# Reading antibody substitutions against HigB

The target is the mRNA interferase HigB from Endozoicomonas.

Target sequence: MHIIAKKKFVEATQKHPRYADAIMETYQVLSKGSFTDTHVLQRIFKSLERFRYDKDAYIIDISGNHMRLIGIFYFKSQKVFIKHIVDHKEYDQIIKRCRKGGKL

Starting antibody Fv, numbered sequentially along each chain: VH: EVQLQQSGPELVKPGASVKISCKASGYNFIVSSMNWVKQSHGKNLEWIGLIAIVFDETRYNQKFKGKATLTVDKSSRTAYMELLSLTSEDSAVYYCARFISNPSLKDVWGAGTTVTVSS VL: DIQMTQTTSSLSASLGDRVTISCRASQDISDYLHWYQQKPDGTVNLLIFYASNLYSGVPSRFSGSGSGTDYSLTISNLEQEDIATYFCQQLKSIPFTFGGGTKLEIK

Here is the predicted structure of the unmutated complex.
């Protein structure tokens, strides 16, 4: 898939050095792969979940439950827009904001 | 087995350049960062920079910007460092290294490449 | 840049001793600190990663402790093979700076 943007992955590896290799592996798999739908994507990313507050947003766990990627997936065009790559503390802040109608 | 094999010692003249190679084996080279370290007079270790290979992104210690250039050849799993405009201050042992990021991975250093700049 | 200070540049001890090598960062590094051993032949080996985690294959007589800006490497029951120079390195932010090293000698 075409990843928009690589910069989100780069920044996440710098902020979270302990998980850098796992973040880089997720980038490689997404960038090299073609995923026709959520079922194909979930076969590779077993943790795939729909993000409750946006119909096209999905969550992928990175390094078990230590990091979460939230992205907007356009399967027809093979594009993914990376919104967040965050730990559980930051993730909870995003959920709290979105529950109150805030932006993803 | 995990290894970093560095190119042999270099004797070069002031003002020249040198390119040091570091061939990786036994691990996922693409999903890693390759670091370079300078050791002067068998004492001080200085981090030069890294290349995050999957991103094609380099990061430099500001001290070495304009002095060092880091590249990779993904197909041969080889990292390179080029040193420019050599002076006697560049005489050192240069290491390539993969620093550990999590406990399931290996920390590995090359054996070092001695660069001697002589007039 | 984060400066790493190893105040003791050399240390002399006897076989069987317990020695402690200190490393101080100029700002909080949140346990992003590794300890390395460099043998006289130049070989560099990781001992401790992230302040206190013993690297696979390293003898249990090595241990790391500390937090924030102050970190220590402890070698219990000193052996002849422990003759080396010991470096700390911070991995919190680039440049990933090293301490000046502590050379350990056996009396």
């Amino acid at each position: 898939m075409h990843i928009i943007a690589k910069k989100k992955f780069v920044e996440a590896t710098q902020k979270h050095p302990r998980y850098a290799d796992a973040i880089m592996e997720t980038y490689q798999v997404l960038s090299k792969g073609s995923f026709t739908d959520t079922h194909v994507l979930q076969r590779i990313f077993k943790s795939l979940e729909r993000f409750r507050y946006d119909k096209d947003a999905y969550i992928i766990d990175i390094s078990g439950n230590h990091m979460r990627l939230i992205g907007i997936f356009y399967f027809k065009s093979q594009k993914v827009f990376i919104k967040h790559i965050v730990d559980h503390k930051e993730y909870d802040q995003i959920i709290k904001r979105c529950r109150k109608g805030g932006k993803l | 087995e995990v290894q970093l094999q560095q190119s042999g010692p270099e004797l070069v003249k002031p003002g020249a350049s040198v390119k040091i190679s570091c061939k990786a084996s036994g691990y996922n080279f693409i999903v890693s960062s390759m670091n370079w370290v300078k050791q002067s007079h068998g004492k001080n270790l200085e981090w030069i920079g890294l290349i995050a290979i999957v991103f094609d992104e380099t990061r430099y210690n500001q001290k070495f910007k304009g002095k060092a250039t880091l590249t990779v050849d993904k197909s041969s799993r080889t990292a390179y460092m080029e040193l420019l405009s050599l002076t006697s201050e560049d005489s050192a042992v240069y290491y390539c290294a993969r620093f550990i990021s999590n406990p399931s991975l290996k920390d590995v250093w090359g054996a070092g490449t001695t660069v001697t700049v002589s007039s | 840049d984060i400066q790493m200070t190893q105040t003791t540049s050399s240390l002399s001890a006897s076989l069987g001793d317990r020695v402690t090598i200190s490393c101080r960062a100029s700002q909080d590094i949140s346990d992003y600190l590794h300890w390395y051993q460099q043998k006289p032949d130049g070989t560099v080996n990781l001992l401790i990663f992230y302040a206190s985690n013993l690297y696979s294959g390293v003898p249990s007589r090595f241990s790391g402790s500390g937090s924030g800006t102050d970190y220590s490497l402890t070698i219990s029951n000193l052996e002849q093979e422990d003759i080396a120079t010991y470096f700390c390195q911070q991995l919190k932010s680039i440049p990933f700076t090293f301490g000046g090293g502590t050379k350990l000698e056996i009396k």

Every structure and effect described here is computed, and none comes from a binding measurement.

## Heavy-chain F55R

Heavy-chain F55, in CDR-H2, lies against the target's helical residues K6, F9, V10, T13, M24 and Y27, and makes a backbone hydrogen bond to K6. Is a variant with arginine here predicted to gain or lose affinity?

It is predicted to lose a great deal, and the variant has no reliable modelled placement. A flexible, charged side chain is probably a poor substitute for a ring on this largely hydrophobic patch.

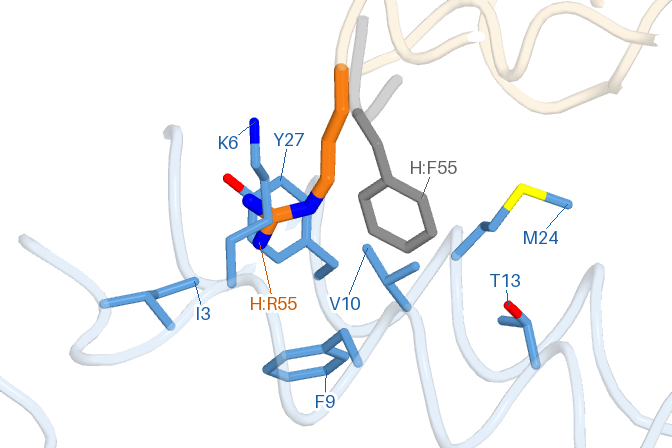
Heavy-chain F55R laid onto the earlier pose near target F9, M24 and Y27, with the old side chain gray, the new one orange and target residues blue. In every panel, a dashed line is a polar contact in that particular model; a bond that most other predictions lack is treated as absent in the text.

## Heavy-chain I30N

Heavy-chain I30, in CDR-H1, only grazes target Q28. Does I30N leave predicted binding unchanged?

Yes, essentially. Asparagine also just brushes Q28, which suggests that this peripheral position cares little about polarity. The starting design remains the current lead.

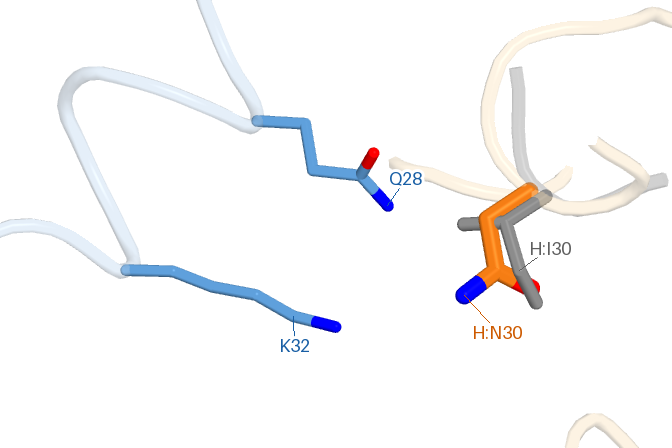
Heavy-chain I30N beside target Q28 and K32.

## Heavy-chain S101D

Heavy-chain S101, in CDR-H3, hydrogen-bonds to target D21. Would S101D be a step backward?

Yes, predicted binding worsens. The aspartate contacts target Y19 and D21, hydrogen-bonds to the backbone of D21 and A22, and makes a backbone hydrogen bond to S63. However, it puts a negative charge beside D21, and repulsion may outweigh those additions. Heavy-chain V54 and light-chain Y32 also lose contact with target Q28 and P17, respectively.

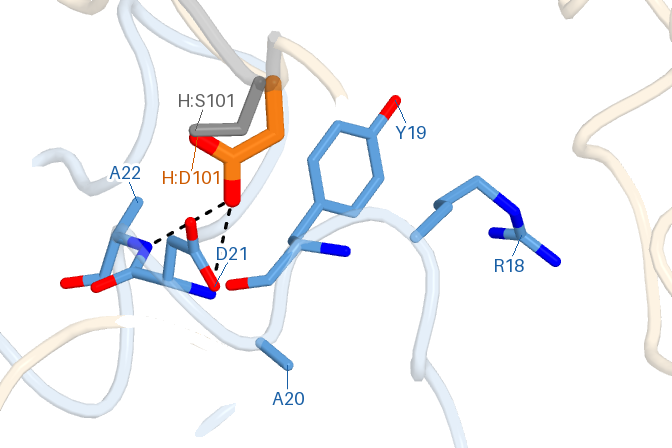
Heavy-chain S101D near target Y19, D21 and A22, with the old binder laid onto the new pose.

## Heavy-chain S32H

Heavy-chain S32, in CDR-H1, makes only slight contact with target M24. Is histidine likely to raise or lower predicted affinity?

Likely neither; predicted affinity holds about steady. Histidine hydrogen-bonds to target D21, and heavy-chain I30 settles against target Q28, but heavy-chain R98 loses its salt bridge to D21. The gains and the loss may cancel, and the substitution is not kept.

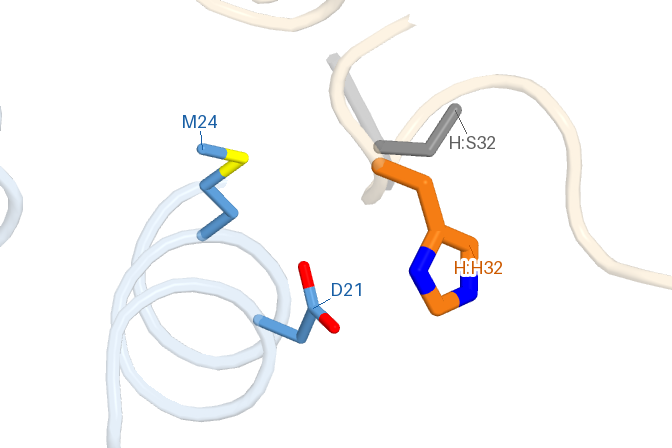
Heavy-chain S32H with target D21 and M24.

## Heavy-chain F55W

F55W puts a larger aromatic group where heavy-chain F55 meets the patch around target F9, M24 and Y27. Does predicted binding stay the same?

No, it goes down. Tryptophan reaches the same residues, but the backbone hydrogen bond to target K6 disappears, as does the bond from heavy-chain R59 to target Q14. The extra bulk may nudge the loop out of position.

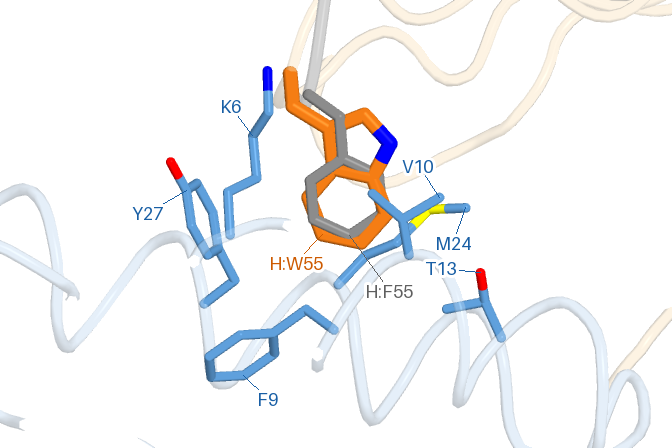
Heavy-chain F55W among target K6, F9, V10, T13, M24 and Y27.

## Heavy-chain V31I

Heavy-chain V31, in CDR-H1, rests against helical target residues M24, E25 and Q28. Would isoleucine, one carbon larger, be a step backward?

Yes, predicted binding worsens sharply. Isoleucine keeps the same neighbors, while heavy-chain R59 loses its hydrogen bond to target Q14. A tight fit is plausible, but the contacts do not explain so large a drop.

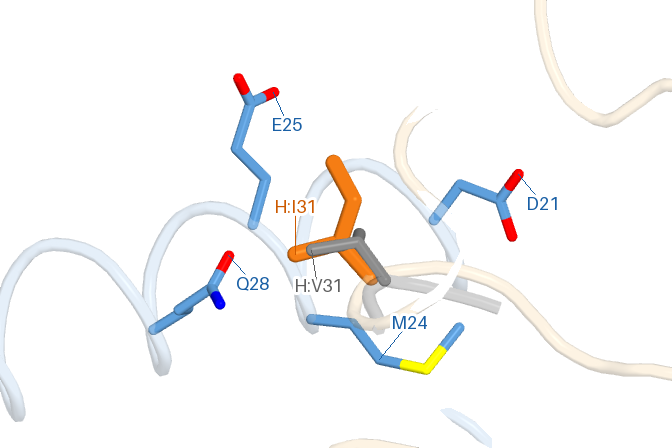
Heavy-chain V31I against target M24, E25 and Q28.

## Heavy-chain S101I

S101I replaces the heavy-chain hydroxyl that bonds to target D21 with a branched hydrocarbon. Is this variant expected to gain or lose affinity?

It is predicted to lose affinity. Isoleucine touches target R18, Y19 and D21 but cannot supply the hydrogen bond. Taken with the aspartate result, this suggests that D21 favors an uncharged donor here.

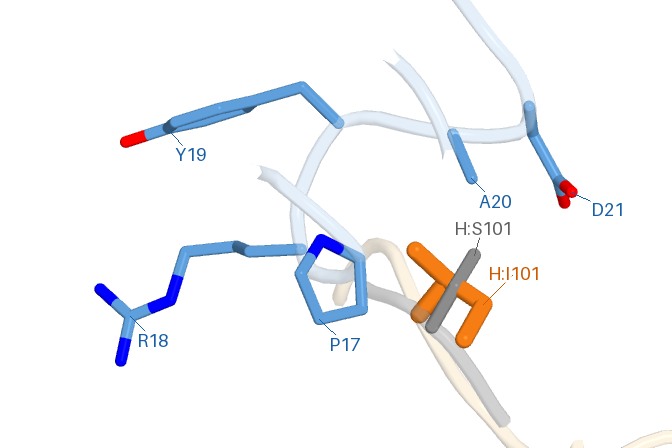
Heavy-chain S101I near target R18, Y19 and D21.

## Heavy-chain V31K

V31K places a positive charge where heavy-chain V31 meets target M24, E25 and Q28. Does it leave predicted binding unchanged?

No, predicted binding falls steeply, and the model finds no dependable arrangement for the complex. Lysine could in principle pair with E25, but it and isoleucine both exceed valine in size and both fare badly. Space may matter more than charge here.

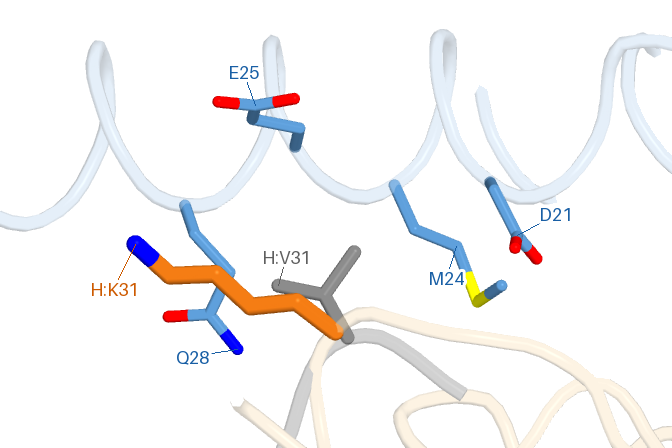
Heavy-chain V31K near target D21, M24, E25 and Q28.

## Light-chain Y32V

Light-chain Y32, in CDR-L1, leans on P17 and R18 in a target loop. Would Y32V set the binder back?

No, the prediction is more like standing still. Valine only skims those residues, so the ring's contacts seem to contribute little. Tyrosine stays in the current lead.

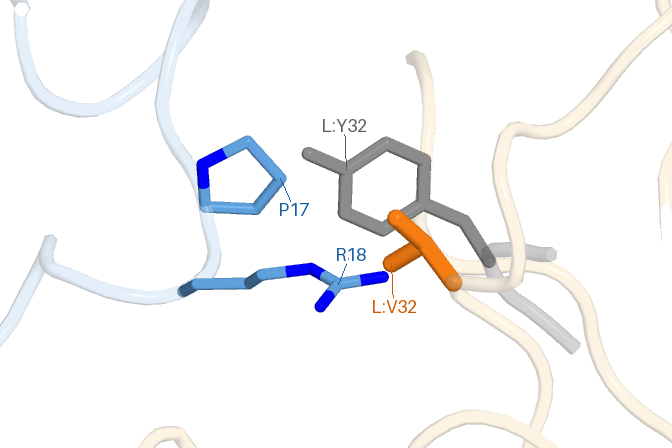
Light-chain Y32V beside target P17 and R18.

## Heavy-chain N102D

Heavy-chain N102, in CDR-H3, has only a glancing contact with target R18. Is N102D expected to strengthen or weaken binding?

Probably neither. The aspartate lies at the fringe of target R18 and S63 and forms no salt bridge. An opposite charge nearby apparently offers little without a close pairing, and the substitution is not kept.

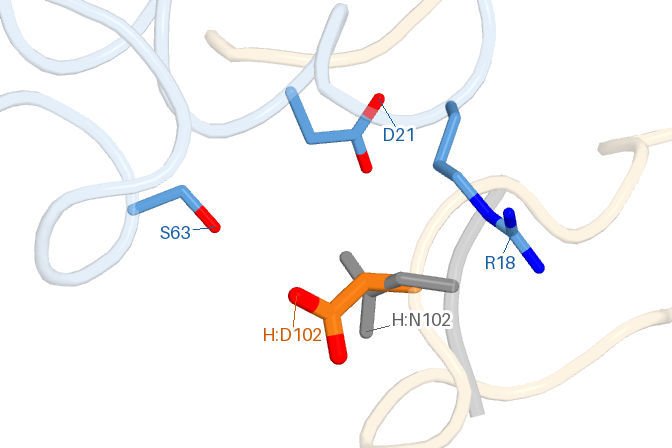
Heavy-chain N102D near target R18, D21 and S63.

## Heavy-chain F55P

F55P removes the heavy-chain aromatic ring that covers the patch around target F9, M24 and Y27. Does predicted binding hold steady?

No, it drops heavily, and the variant's position on the target becomes uncertain. Proline offers much less surface and constrains the backbone, and either could undermine the fit of CDR-H2.

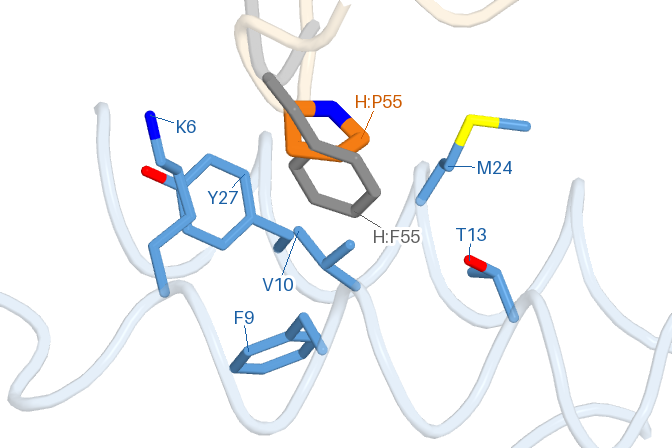
Heavy-chain F55P laid onto the earlier pose near target K6, F9, M24 and Y27.

## Heavy-chain P103D

Heavy-chain P103, in CDR-H3, has no lasting contact with the target. Would P103D be a step backward?

No, it is a predicted step forward, and the variant becomes the current lead. Aspartate contacts target A22 and hydrogen-bonds to S63. Heavy-chain N102 now lies against target R18 and forms a backbone-to-backbone hydrogen bond with it, while heavy-chain L105 leaves target D21. The gain may come both from the new polar group and from freeing the loop of proline's constraint.

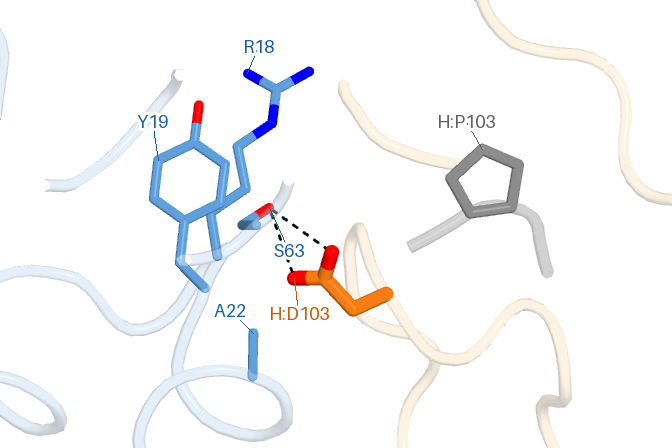
Heavy-chain P103D near target R18, A22 and S63, with the old binder laid onto the new pose.

## Light-chain L91R

Light-chain L91, in CDR-L3, is only just in touch with target P17. Is the L91R variant predicted to gain or lose affinity relative to the current lead?

It is predicted to lose much of it. Arginine finds no stable target partner, the binder shifts, and heavy-chain N102 loses a hydrogen bond to target S63. The long, charged side chain may disturb the neighboring loops, so a residue with little direct contact can still matter.

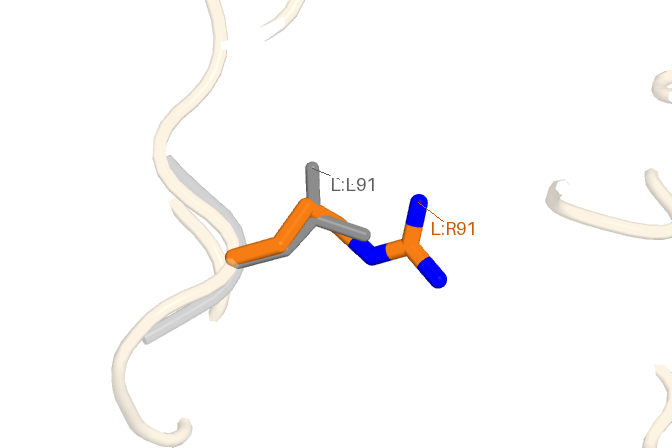
Light-chain L91R with the old binder laid onto the new pose, where no target residue is near enough to draw.

## Heavy-chain F55L

F55L keeps a hydrophobic heavy-chain side chain at the patch around target F9, M24 and Y27. Does it leave predicted binding unchanged?

No, predicted binding goes far down, and no trustworthy pose emerges. Hydrophobicity alone seems insufficient. Tryptophan, the only aromatic replacement, does the least harm, which suggests that the patch favors a flat ring of phenylalanine's size.

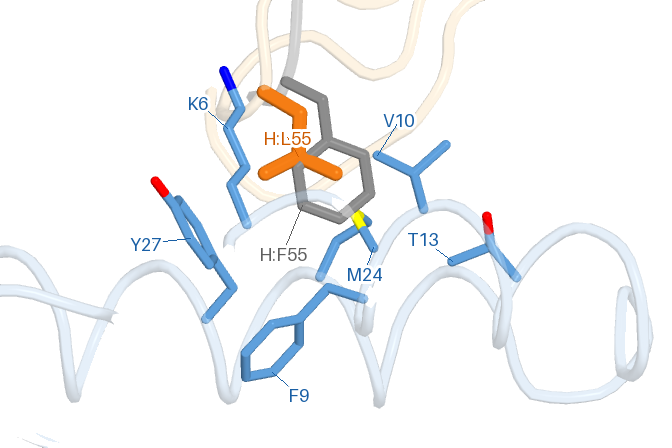
Heavy-chain F55L among target K6, F9, V10, T13, M24 and Y27.

## Heavy-chain S101N

In the current lead, heavy-chain S101 still hydrogen-bonds to target D21. Would S101N be a step backward?

No, predicted binding improves, and this variant, which also carries P103D, becomes the current lead. Asparagine keeps the hydrogen bond and adds close contact with target R18 and D21. Its amide can donate a bond, unlike isoleucine, and avoids aspartate's negative charge. That may explain the difference, although those two were tried before P103D was present.

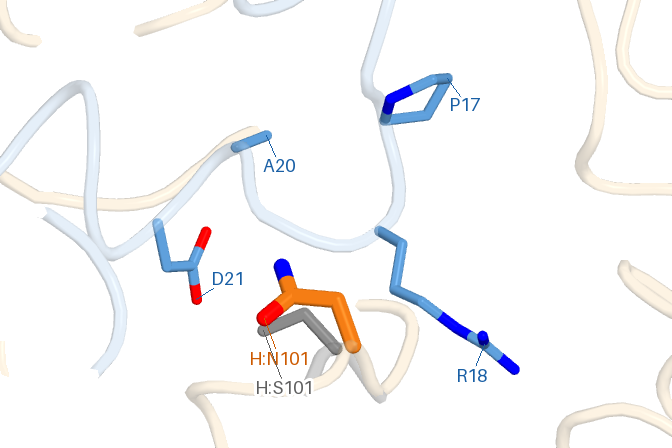
Heavy-chain S101N near target P17, R18 and D21.

## Heavy-chain E57F

Heavy-chain E57, in CDR-H2, sits against target V10. Is phenylalanine likely to raise or lower predicted affinity?

Likely neither. The ring touches V10 and gains no other partner, so a hydrophobic group seems to bring no advantage here. Glutamate is retained.

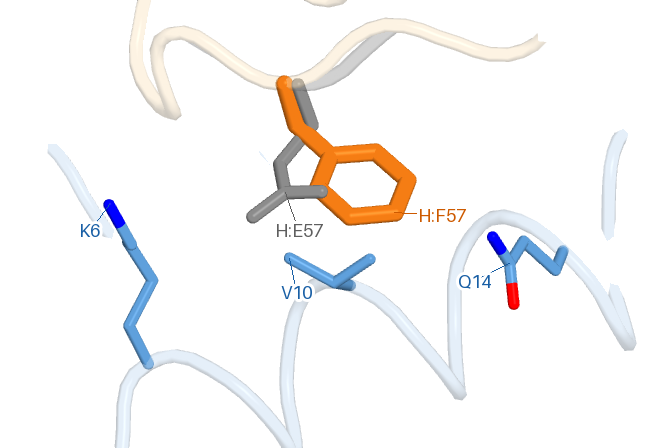
Heavy-chain E57F near target K6, V10 and Q14.

## Light-chain Y32D

In the current lead, light-chain Y32 rests against target R18. Does Y32D leave predicted binding unchanged?

No, predicted binding goes up, and the variant becomes the current lead. Aspartate forms a salt bridge with R18. Light-chain S30 gains a backbone hydrogen bond to the same arginine, and heavy-chain S104 meets target D21. The charge pairing, the adjustments around it, or both could account for the gain.

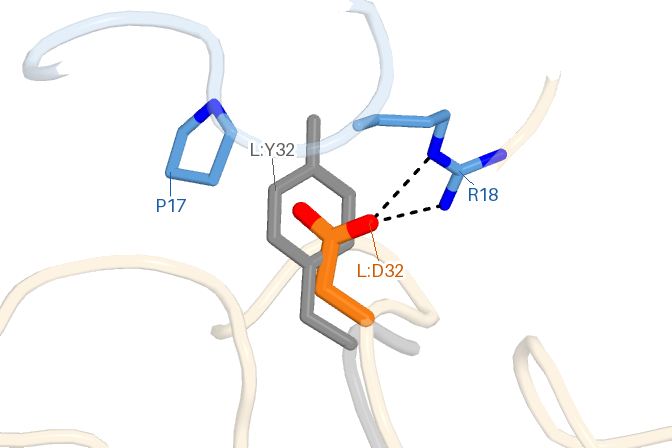
Light-chain Y32D beside target P17 and R18.

## Light-chain D32S

Light-chain D32 now holds the salt bridge to target R18. Would D32S be a step backward?

No, predicted binding stays about level, even though serine makes no persistent target contact. The salt bridge therefore seems dispensable. A small polar residue may let the surrounding loops settle better, an effect not evident with valine in the starting design, but the contacts leave this unresolved. Aspartate stays.

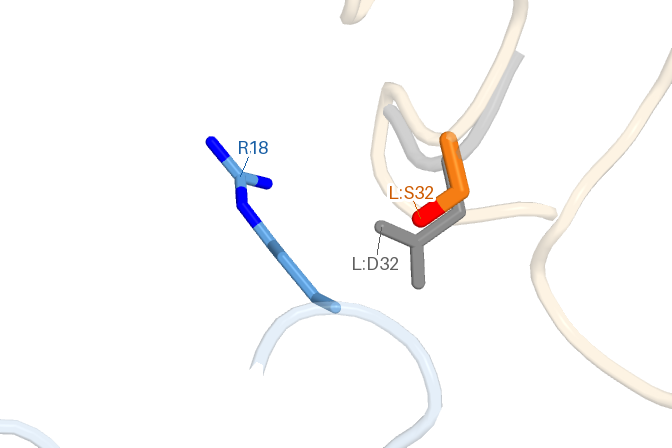
Light-chain D32S beside target R18.

## The final design

The best design carries heavy-chain S101N and P103D and light-chain Y32D. Its predicted binding is far better than that of the starting design, and its interface is modelled with confidence.

Final sequence: VH: EVQLQQSGPELVKPGASVKISCKASGYNFIVSSMNWVKQSHGKNLEWIGLIAIVFDETRYNQKFKGKATLTVDKSSRTAYMELLSLTSEDSAVYYCARFINNDSLKDVWGAGTTVTVSS VL: DIQMTQTTSSLSASLGDRVTISCRASQDISDDLHWYQQKPDGTVNLLIFYASNLYSGVPSRFSGSGSGTDYSLTISNLEQEDIATYFCQQLKSIPFTFGGGTKLEIK

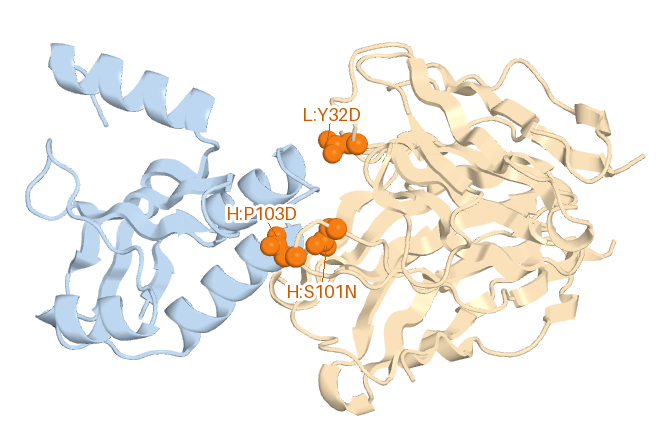
The whole final complex, with the target pale blue, the binder pale orange and the side chains that differ from the start as orange spheres.

## What HigB asks of a binder

On the target's helical surface, the predictions favor a close match in shape. Heavy-chain F55 covers the patch formed by target K6, F9, V10, T13, M24 and Y27, and phenylalanine does better than every replacement tried. Heavy-chain V31 meets target M24, E25 and Q28, where compact valine is strongly preferred to isoleucine or lysine. Heavy-chain V54 and R59 add contacts alongside them, though neither was varied.

Around target D21, R18 and S63, the predictions favor polar partners. D21 pairs with heavy-chain R98 and with an uncharged hydrogen-bond donor at heavy-chain 101, where asparagine does best. Aspartate at heavy-chain 103 reaches S63, and its neighbor N102 engages the backbone of R18. At light-chain 32, facing R18, a small polar residue is favored, with aspartate and serine about equal.

The predictions argue against replacing heavy-chain F55, enlarging heavy-chain V31, placing an acidic or purely hydrophobic side chain at heavy-chain 101, or putting arginine at light-chain 91. Heavy-chain positions 30, 32, 57 and 102 tolerate the substitutions tried but show no predicted benefit from them.